Biochemist: The target is a MYG1 family protein from Bacillota, with this sequence: MSMQVPKNGFTHGGKFHADDVFSTALLRILRPDFTVTRGFSVPENFDGIVYDIGNGPFDHHAADRAERPNGIPYAAFGLLWKEFGAQLVGENQARLLDENFVQPLDLNDNTGESCLLADAIGGFNPLWDQPQDPDACFARAVDFAQVILENNIEA

The starting nanobody, numbered sequentially and not by an antibody scheme, is: QVQLVEYGGGSVQAGGYLRLSCVASGSISSFFMVGWYRQAPGKERELVASIVGRDFLNYADSVKGRFTISRDNAKNTVYLQMNSLKPEDTAVYYCAAKRAGRGTGYYWGQGTQVTVSS

Predicted structure:
Amino acid sequence: MSMQVPKNGFTHGGKFHADDVFSTALLRILRPDFTVTRGFSVPENFDGIVYDIGNGPFDHHAADRAERPNGIPYAAFGLLWKEFGAQLVGENQARLLDENFVQPLDLNDNTGESCLLADAIGGFNPLWDQPQDPDACFARAVDFAQVILENNIEA
Amino acid sequence: QVQLVEYGGGSVQAGGYLRLSCVASGSISSFFMVGWYRQAPGKERELVASIVGRDFLNYADSVKGRFTISRDNAKNTVYLQMNSLKPEDTAVYYCAAKRAGRGTGYYWGQGTQVTVSS
């Protein structure tokens, strides 16, 4: 029973990380007209997909954080890849991409384990001493992540 | 390098049907995304339907249940079956394709006019 990707999404505002950026990139790959709203609390009865916030099926901040059999915890990106990846690339490739691409990003997000790609994404955040629109910075990061994810999917 | 050519546009009465075809000059199986966009006068180009990756399908809400996208890799062709046509479906329809990632933007056809009269 595959879940459909709705047009609208909601994720957290403020400082962004590879987790919410790659999650957004994946959803936009799956649905090219996907749009996202960033905020600090999920609107009541939000009509769309909520991720990396709100304690739903695509949030990993609850005390019952899911883990892979090898012990690597899921972040929001890994939960979305678990749900949608096989439809995009097939079962075998979805498993390989989880192991080689998704797990390092999820591990970094949950533990702080070093990940150069996650650091690169973090570099898109507004500078603390300059007036920058965080949503515009987020959008640029998502554009970058989408290029990377598409190439990894196609490889 | 790759050319996309649309066929099957035309005029039809409301409630009618049309089938659009998009023929590619290269292998269509090499594209990460194939799809149909449309642009009505005075409006921005919008996604109508797409196939992403292996078989992930999307439809604009306004066409769900009425339009069906499909492809035939052996014929290098993408199809759009349009049923229950409405006057608001009147637009130029463009075939679009995208390779993964790397600075290759969308390949676009020249478009085919669809006119639905009431």

Structural biologist: All the structures and changes in binding we discuss come from computation, not measurement.

Biochemist: The first step mutates the binder's lysine 98 to isoleucine, in CDR3. What happens?

Structural biologist: It is predicted to destabilize the complex. Lys98 forms a salt bridge with the target's Glu150, which an uncharged isoleucine cannot do. That is a plausible cause, although the variant has no reliable pose to inspect. The starting design remains our template, the one each new mutation is made on.

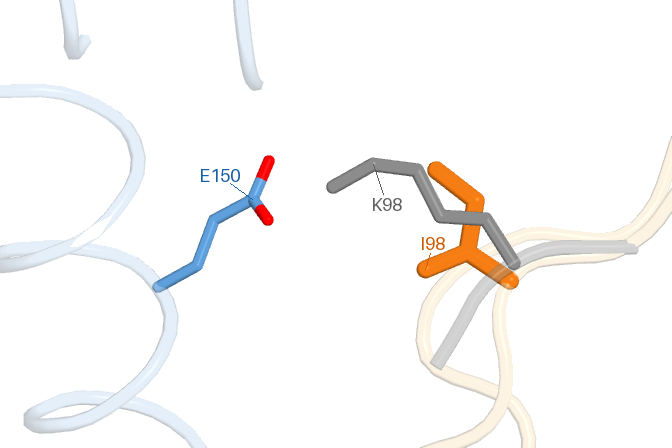
Lysine 98 to isoleucine beside target Glu150, overlaid on the earlier pose, with the old side chain gray, the new one orange and the target blue. Dashes in these pictures mark polar contacts in a single prediction; the text counts only contacts that most of the models share.

Biochemist: What about asparagine 58 to arginine in CDR2, together with glycine 101 to phenylalanine in CDR3?

Structural biologist: The pair is expected to reduce affinity sharply, and neither is kept. In the template, Asn58 hydrogen-bonds to the backbone of target Leu30 and rests against Arg31, while the Gly101 backbone bonds to target Glu150. Much larger side chains might crowd these close approaches, but the variant's placement is uncertain and I can't separate the two effects.

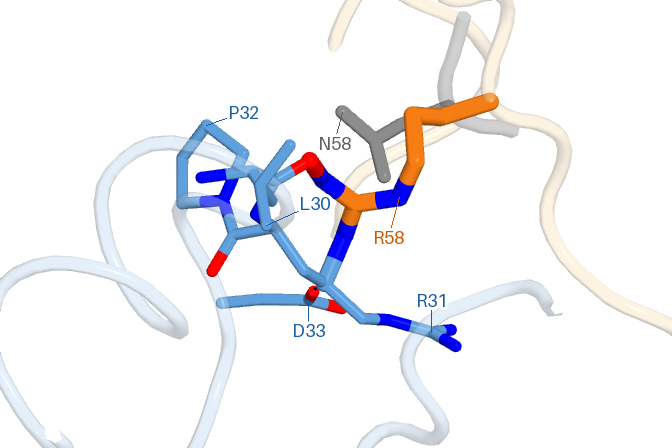
Asparagine 58 to arginine, with target Leu30, Arg31, Pro32 and Asp33.

Biochemist: And glycine 103 to leucine, also in CDR3?

Structural biologist: That is predicted to boost binding. Gly103 has no consistent contact with the target, whereas leucine lies against its helical residues Asp143, Gln146 and Val147. It probably adds buried surface by covering the valine and the carbon portions of the two polar side chains. Leu103 joins the template.

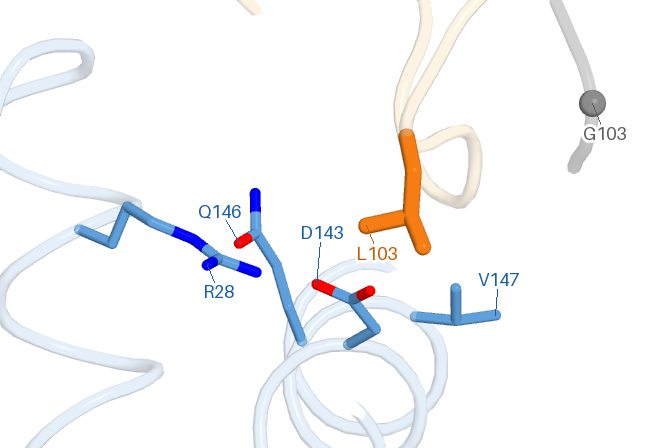
Glycine 103 to leucine near target Asp143, Gln146 and Val147, with the earlier binder overlaid on the new pose.

Biochemist: Suppose we change that leucine 103 to valine, and phenylalanine 56 to isoleucine in CDR2.

Structural biologist: The modelled interaction gets much weaker. Phe56 sits among target Val5, Leu30, Phe84 and Gln87, but isoleucine reaches only Gln87 and Leu88. The shorter Val103 has no stable contact. The binder also loses Val52's contacts with target Ile29 and Leu88, and Arg54's backbone hydrogen bond to Leu88. Either mutation could contribute, and we keep neither.

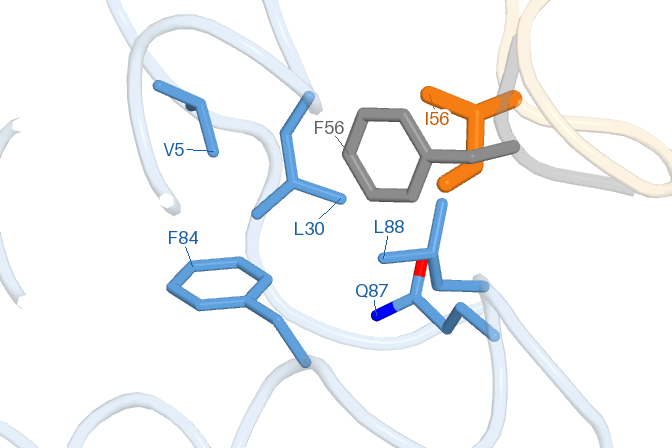
Phenylalanine 56 to isoleucine, with target Val5, Leu30, Phe84, Gln87 and Leu88.

Biochemist: How does valine 52 to isoleucine fare, in CDR2?

Structural biologist: It is predicted to be strongly deleterious, so valine stays. Both side chains touch target Ile29, Pro32 and Leu88, so the contacts don't explain the result. Perhaps this hydrophobic spot has no room for an extra carbon.

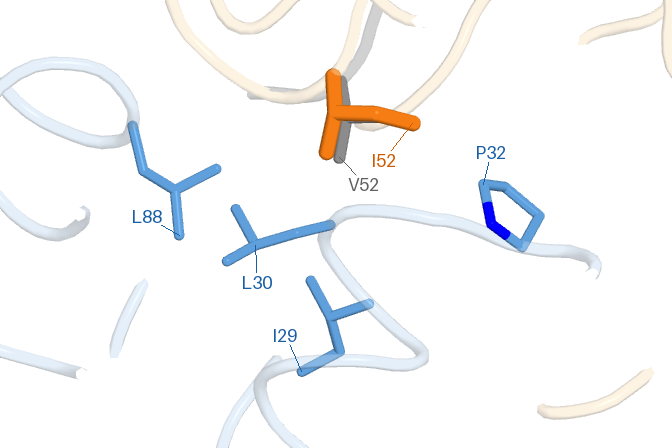
Valine 52 to isoleucine among target Ile29, Leu30, Pro32 and Leu88.

Biochemist: Further along CDR2, what does tyrosine 59 to isoleucine do?

Structural biologist: It is predicted to diminish binding. Tyr59 only grazes target Arg31, and isoleucine makes no lasting contact. The binder's Phe56 even gains a backbone hydrogen bond with target Gln87, so the interface offers no clear reason. Tyrosine may help support the nanobody's own structure, and the template retains it.

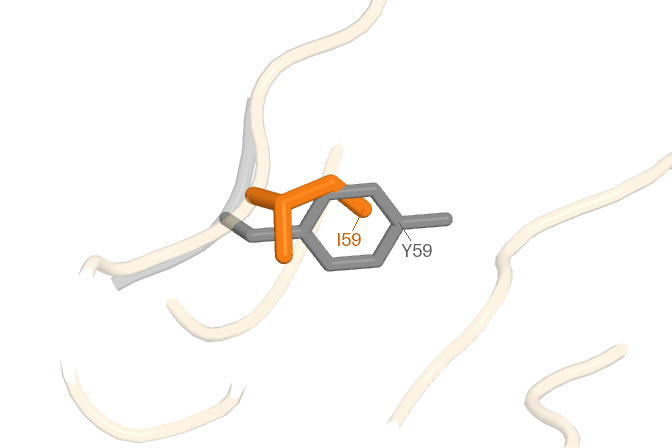
Tyrosine 59 to isoleucine, with no target residue near enough to draw.

Biochemist: Back in CDR3, the next step is alanine 100 to glycine.

Structural biologist: This is expected to reduce affinity greatly. Ala100 nestles against target Glu150 and Glu154. Glycine makes a backbone hydrogen bond to Glu154 instead, while binder Phe32 loses touch with Glu150 and binder Leu103 with Gln146. My inference is that the methyl group both fills space and restrains the loop. Alanine stays.

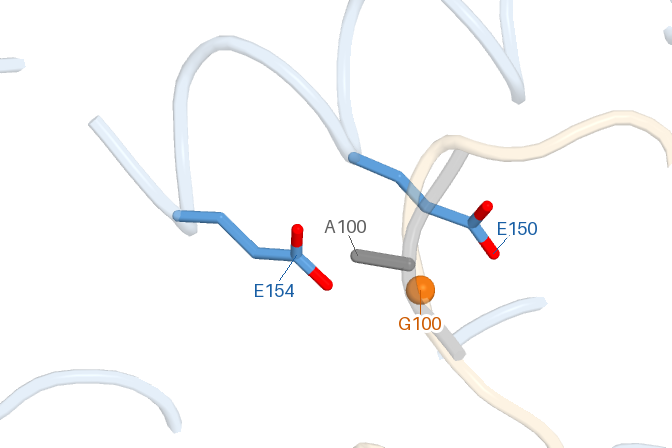
Alanine 100 to glycine beside target Glu150 and Glu154.

Biochemist: What comes of asparagine 58 to threonine?

Structural biologist: It is predicted to stabilize the complex, and Thr58 enters the template. Like asparagine, it hydrogen-bonds to the backbone of target Leu30 and leans on Arg31, so no new contact accounts for the gain. Threonine is branched and has fewer conformations, which may make the same bond less costly to form.

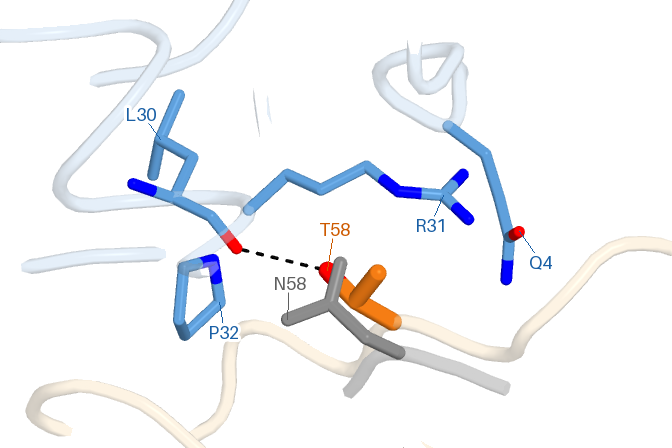
Asparagine 58 to threonine, with target Gln4, Leu30, Arg31 and Pro32.

Biochemist: Over in CDR1, what about phenylalanine 32 to histidine?

Structural biologist: The modelled interaction becomes far weaker, so we keep Phe32. Its ring lies against target Ile29, Glu150, Ile153 and Glu154. A smaller, more polar ring probably suits the two isoleucines poorly, though the histidine variant can't be placed with confidence.

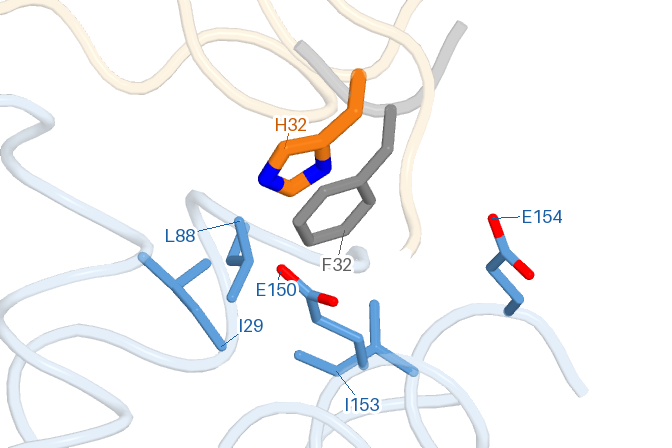
Phenylalanine 32 to histidine, with target Ile29, Leu88, Glu150, Ile153 and Glu154.

Biochemist: And phenylalanine 32 to lysine?

Structural biologist: That is predicted to diminish binding severely, and the template is unchanged. The target's Glu150 and Glu154 might seem to invite a positive charge, yet no dependable pose emerges. I suspect that their carbon stems, together with Ile29 and Ile153, present a largely nonpolar surface to this position.

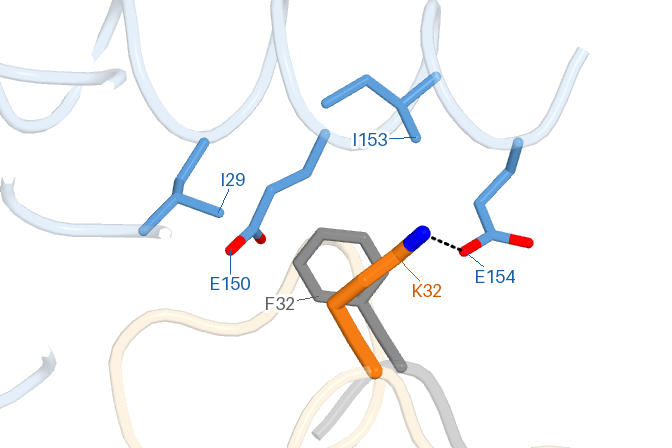
Phenylalanine 32 to lysine near target Ile29, Glu150, Ile153 and Glu154.

Biochemist: How about lysine 98 to arginine?

Structural biologist: This mutation is expected to enhance affinity. The salt bridge with target Glu150 is present before and after. Arginine's longer reach and flat guanidinium group may meet the carboxylate with better geometry. Together with the isoleucine result, that suggests positive charge matters here. Arg98 is carried forward.

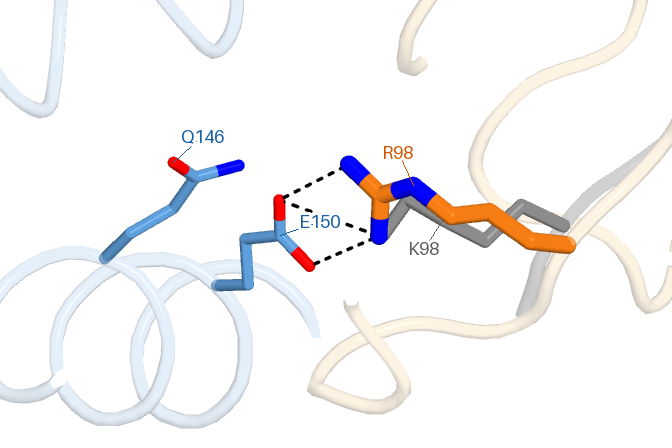
Lysine 98 to arginine beside target Gln146 and Glu150.

Biochemist: What happens with phenylalanine 56 to leucine?

Structural biologist: It is predicted to be deleterious. In this template, Phe56 touches target Val5, Leu30, Phe84, Gln87 and Leu88, and leucine retains only Leu30 and Gln87. Elsewhere, binder Phe32 loses target Ile153, binder Ser50 loses Pro32, and binder Val52 trades Leu88 for Pro32. Hydrophobicity alone seems insufficient without the breadth of the ring, so Phe56 stays.

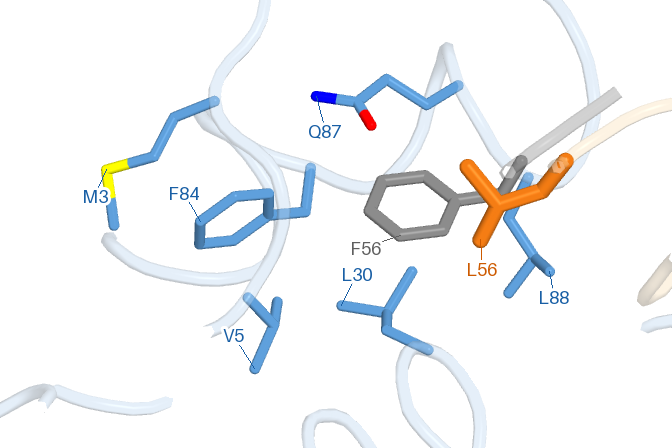
Phenylalanine 56 to leucine among target Met3, Val5, Leu30, Phe84, Gln87 and Leu88.

Biochemist: And arginine 102 to tyrosine, in CDR3?

Structural biologist: It is predicted to be neutral. Arg102 just brushes target Glu150, and tyrosine finds no regular partner, so this side chain probably contributes little to the interface. The template stays as it is.

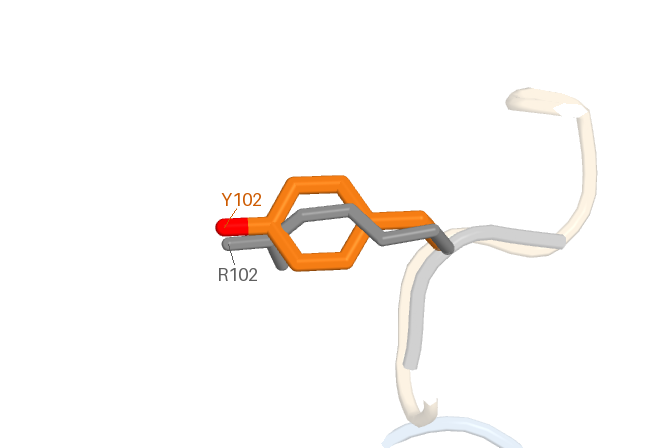
Arginine 102 to tyrosine, with no target residue close enough to show.

Biochemist: This step pairs glycine 53 to alanine with aspartate 55 to threonine, both in CDR2. What is the result?

Structural biologist: The modelled interaction is about as strong as before. Ala53 settles against target Leu88, which glycine hardly reaches. Thr55 hydrogen-bonds to the backbone of target Gln87, where Asp55 makes a bond between the two backbones. However, binder Val52 loses contact with Leu88, Arg54 loses its backbone bond to that residue, and Phe32 loses target Glu154. Gains and losses may cancel, and neither mutation is adopted.

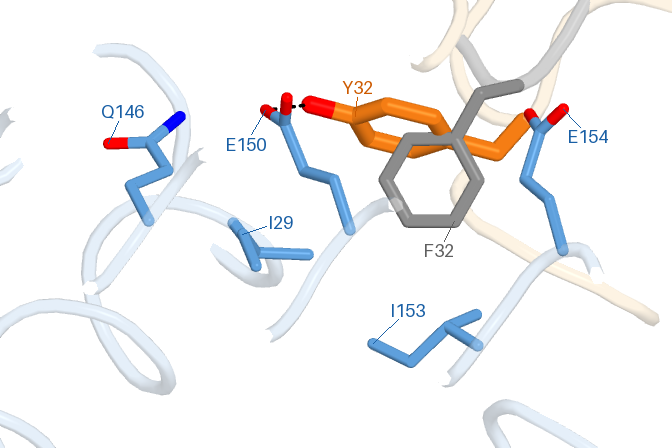
Biochemist: Let me restore the order there. Just ahead of that pair, on the same template, comes phenylalanine 32 to tyrosine. How does it fare?

Structural biologist: It is predicted to destabilize the complex substantially. Tyrosine keeps the ring's contacts with target Ile29, Glu150 and Glu154 and hydrogen-bonds to both glutamates, but loses Ile153. Binder Val52 gains target Leu30 and Gly101 bonds to Asn151, yet Val52 and Phe56 both lose target Leu88, and Arg54 loses Val89. Accommodating the hydroxyl seems to cost hydrophobic packing, so this too leaves the template unchanged.

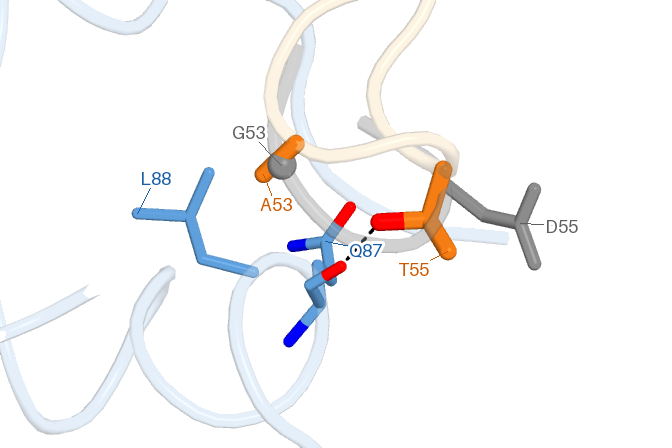
Glycine 53 to alanine and aspartate 55 to threonine beside target Gln87 and Leu88, following the view of phenylalanine 32 to tyrosine with target Ile29, Glu150, Ile153 and Glu154.

Biochemist: What about serine 50 to isoleucine in CDR2, with arginine 102 to glutamine?

Structural biologist: Together they are predicted to be beneficial, and both join the template. Ile50 meets target Pro32 as serine does, and Gln102, like arginine, only skims Glu150. Binder Phe56 loses target Val5. A larger nonpolar side chain may cover the proline ring better, but no step isolates either mutation.

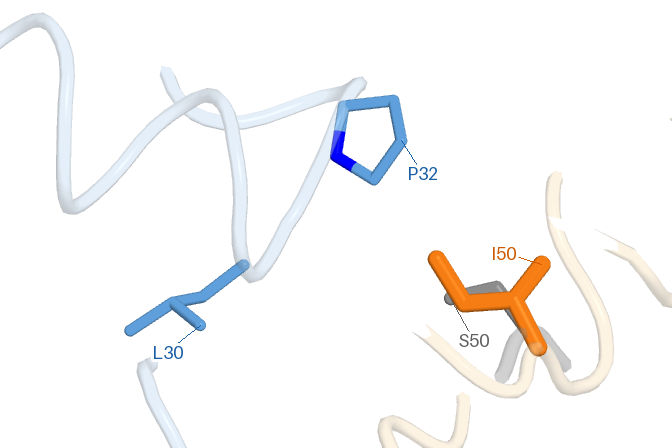
Serine 50 to isoleucine beside target Leu30 and Pro32.

Biochemist: And threonine 58 to asparagine?

Structural biologist: The reversal is expected to reduce affinity markedly, so Thr58 stays. Asparagine keeps the bond to the target's Leu30 backbone and the contact with Arg31, and even adds a hydrogen bond to Gln4. The contacts don't explain the drop, but it agrees with the earlier preference for threonine.

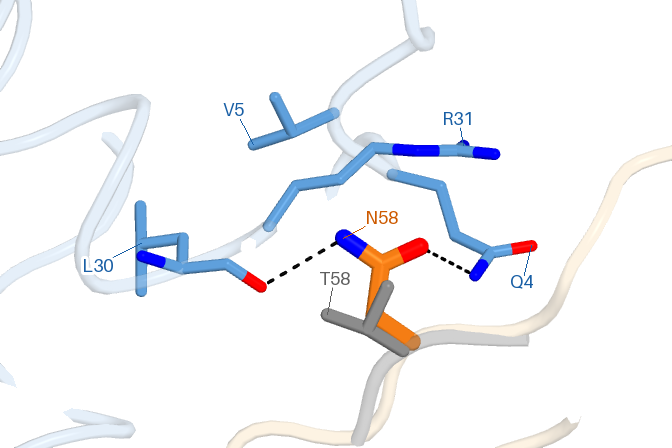
Threonine 58 to asparagine, with target Gln4, Val5, Leu30 and Arg31.

Biochemist: Which design comes out best overall?

Structural biologist: The one carrying Ile50, Thr58, Arg98, Gln102 and Leu103, which is predicted to bind far better than the start: QVQLVEYGGGSVQAGGYLRLSCVASGSISSFFMVGWYRQAPGKERELVAIIVGRDFLTYADSVKGRFTISRDNAKNTVYLQMNSLKPEDTAVYYCAARRAGQLTGYYWGQGTQVTVSS

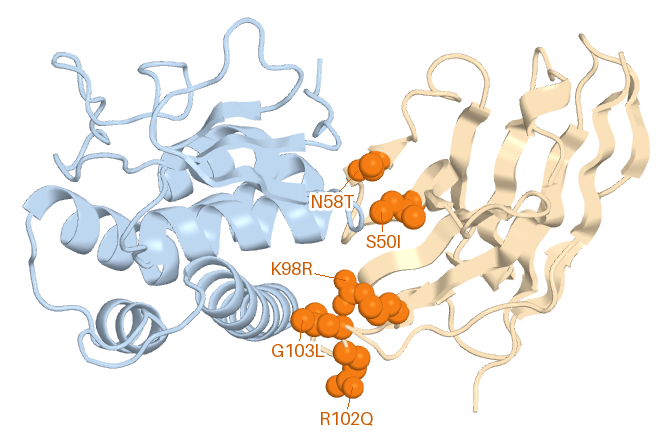
The final complex, with the target pale blue, the binder pale orange and the mutated side chains as orange spheres.

Biochemist: So what does this target want from a binder?

Structural biologist: The predictions favor a closely fitted hydrophobic core: Phe32 against target Ile29 and Ile153, Val52 against Ile29 and Leu88, and Phe56 against Leu30, Phe84 and Leu88. Around it, they favor threonine at 58 bonding to the target's Leu30 backbone, arginine at 98 pairing with Glu150, alanine at 100, and leucine at 103 reaching Val147. Ile50 and Gln102 are supported only as a pair.

They argue against polar or charged replacements at 32, smaller aliphatic residues at 56, extra bulk at 52, isoleucine at 59, and removing the charge at 98 or the methyl at 100. In these models, an extra hydrogen bond is a poor trade for established packing.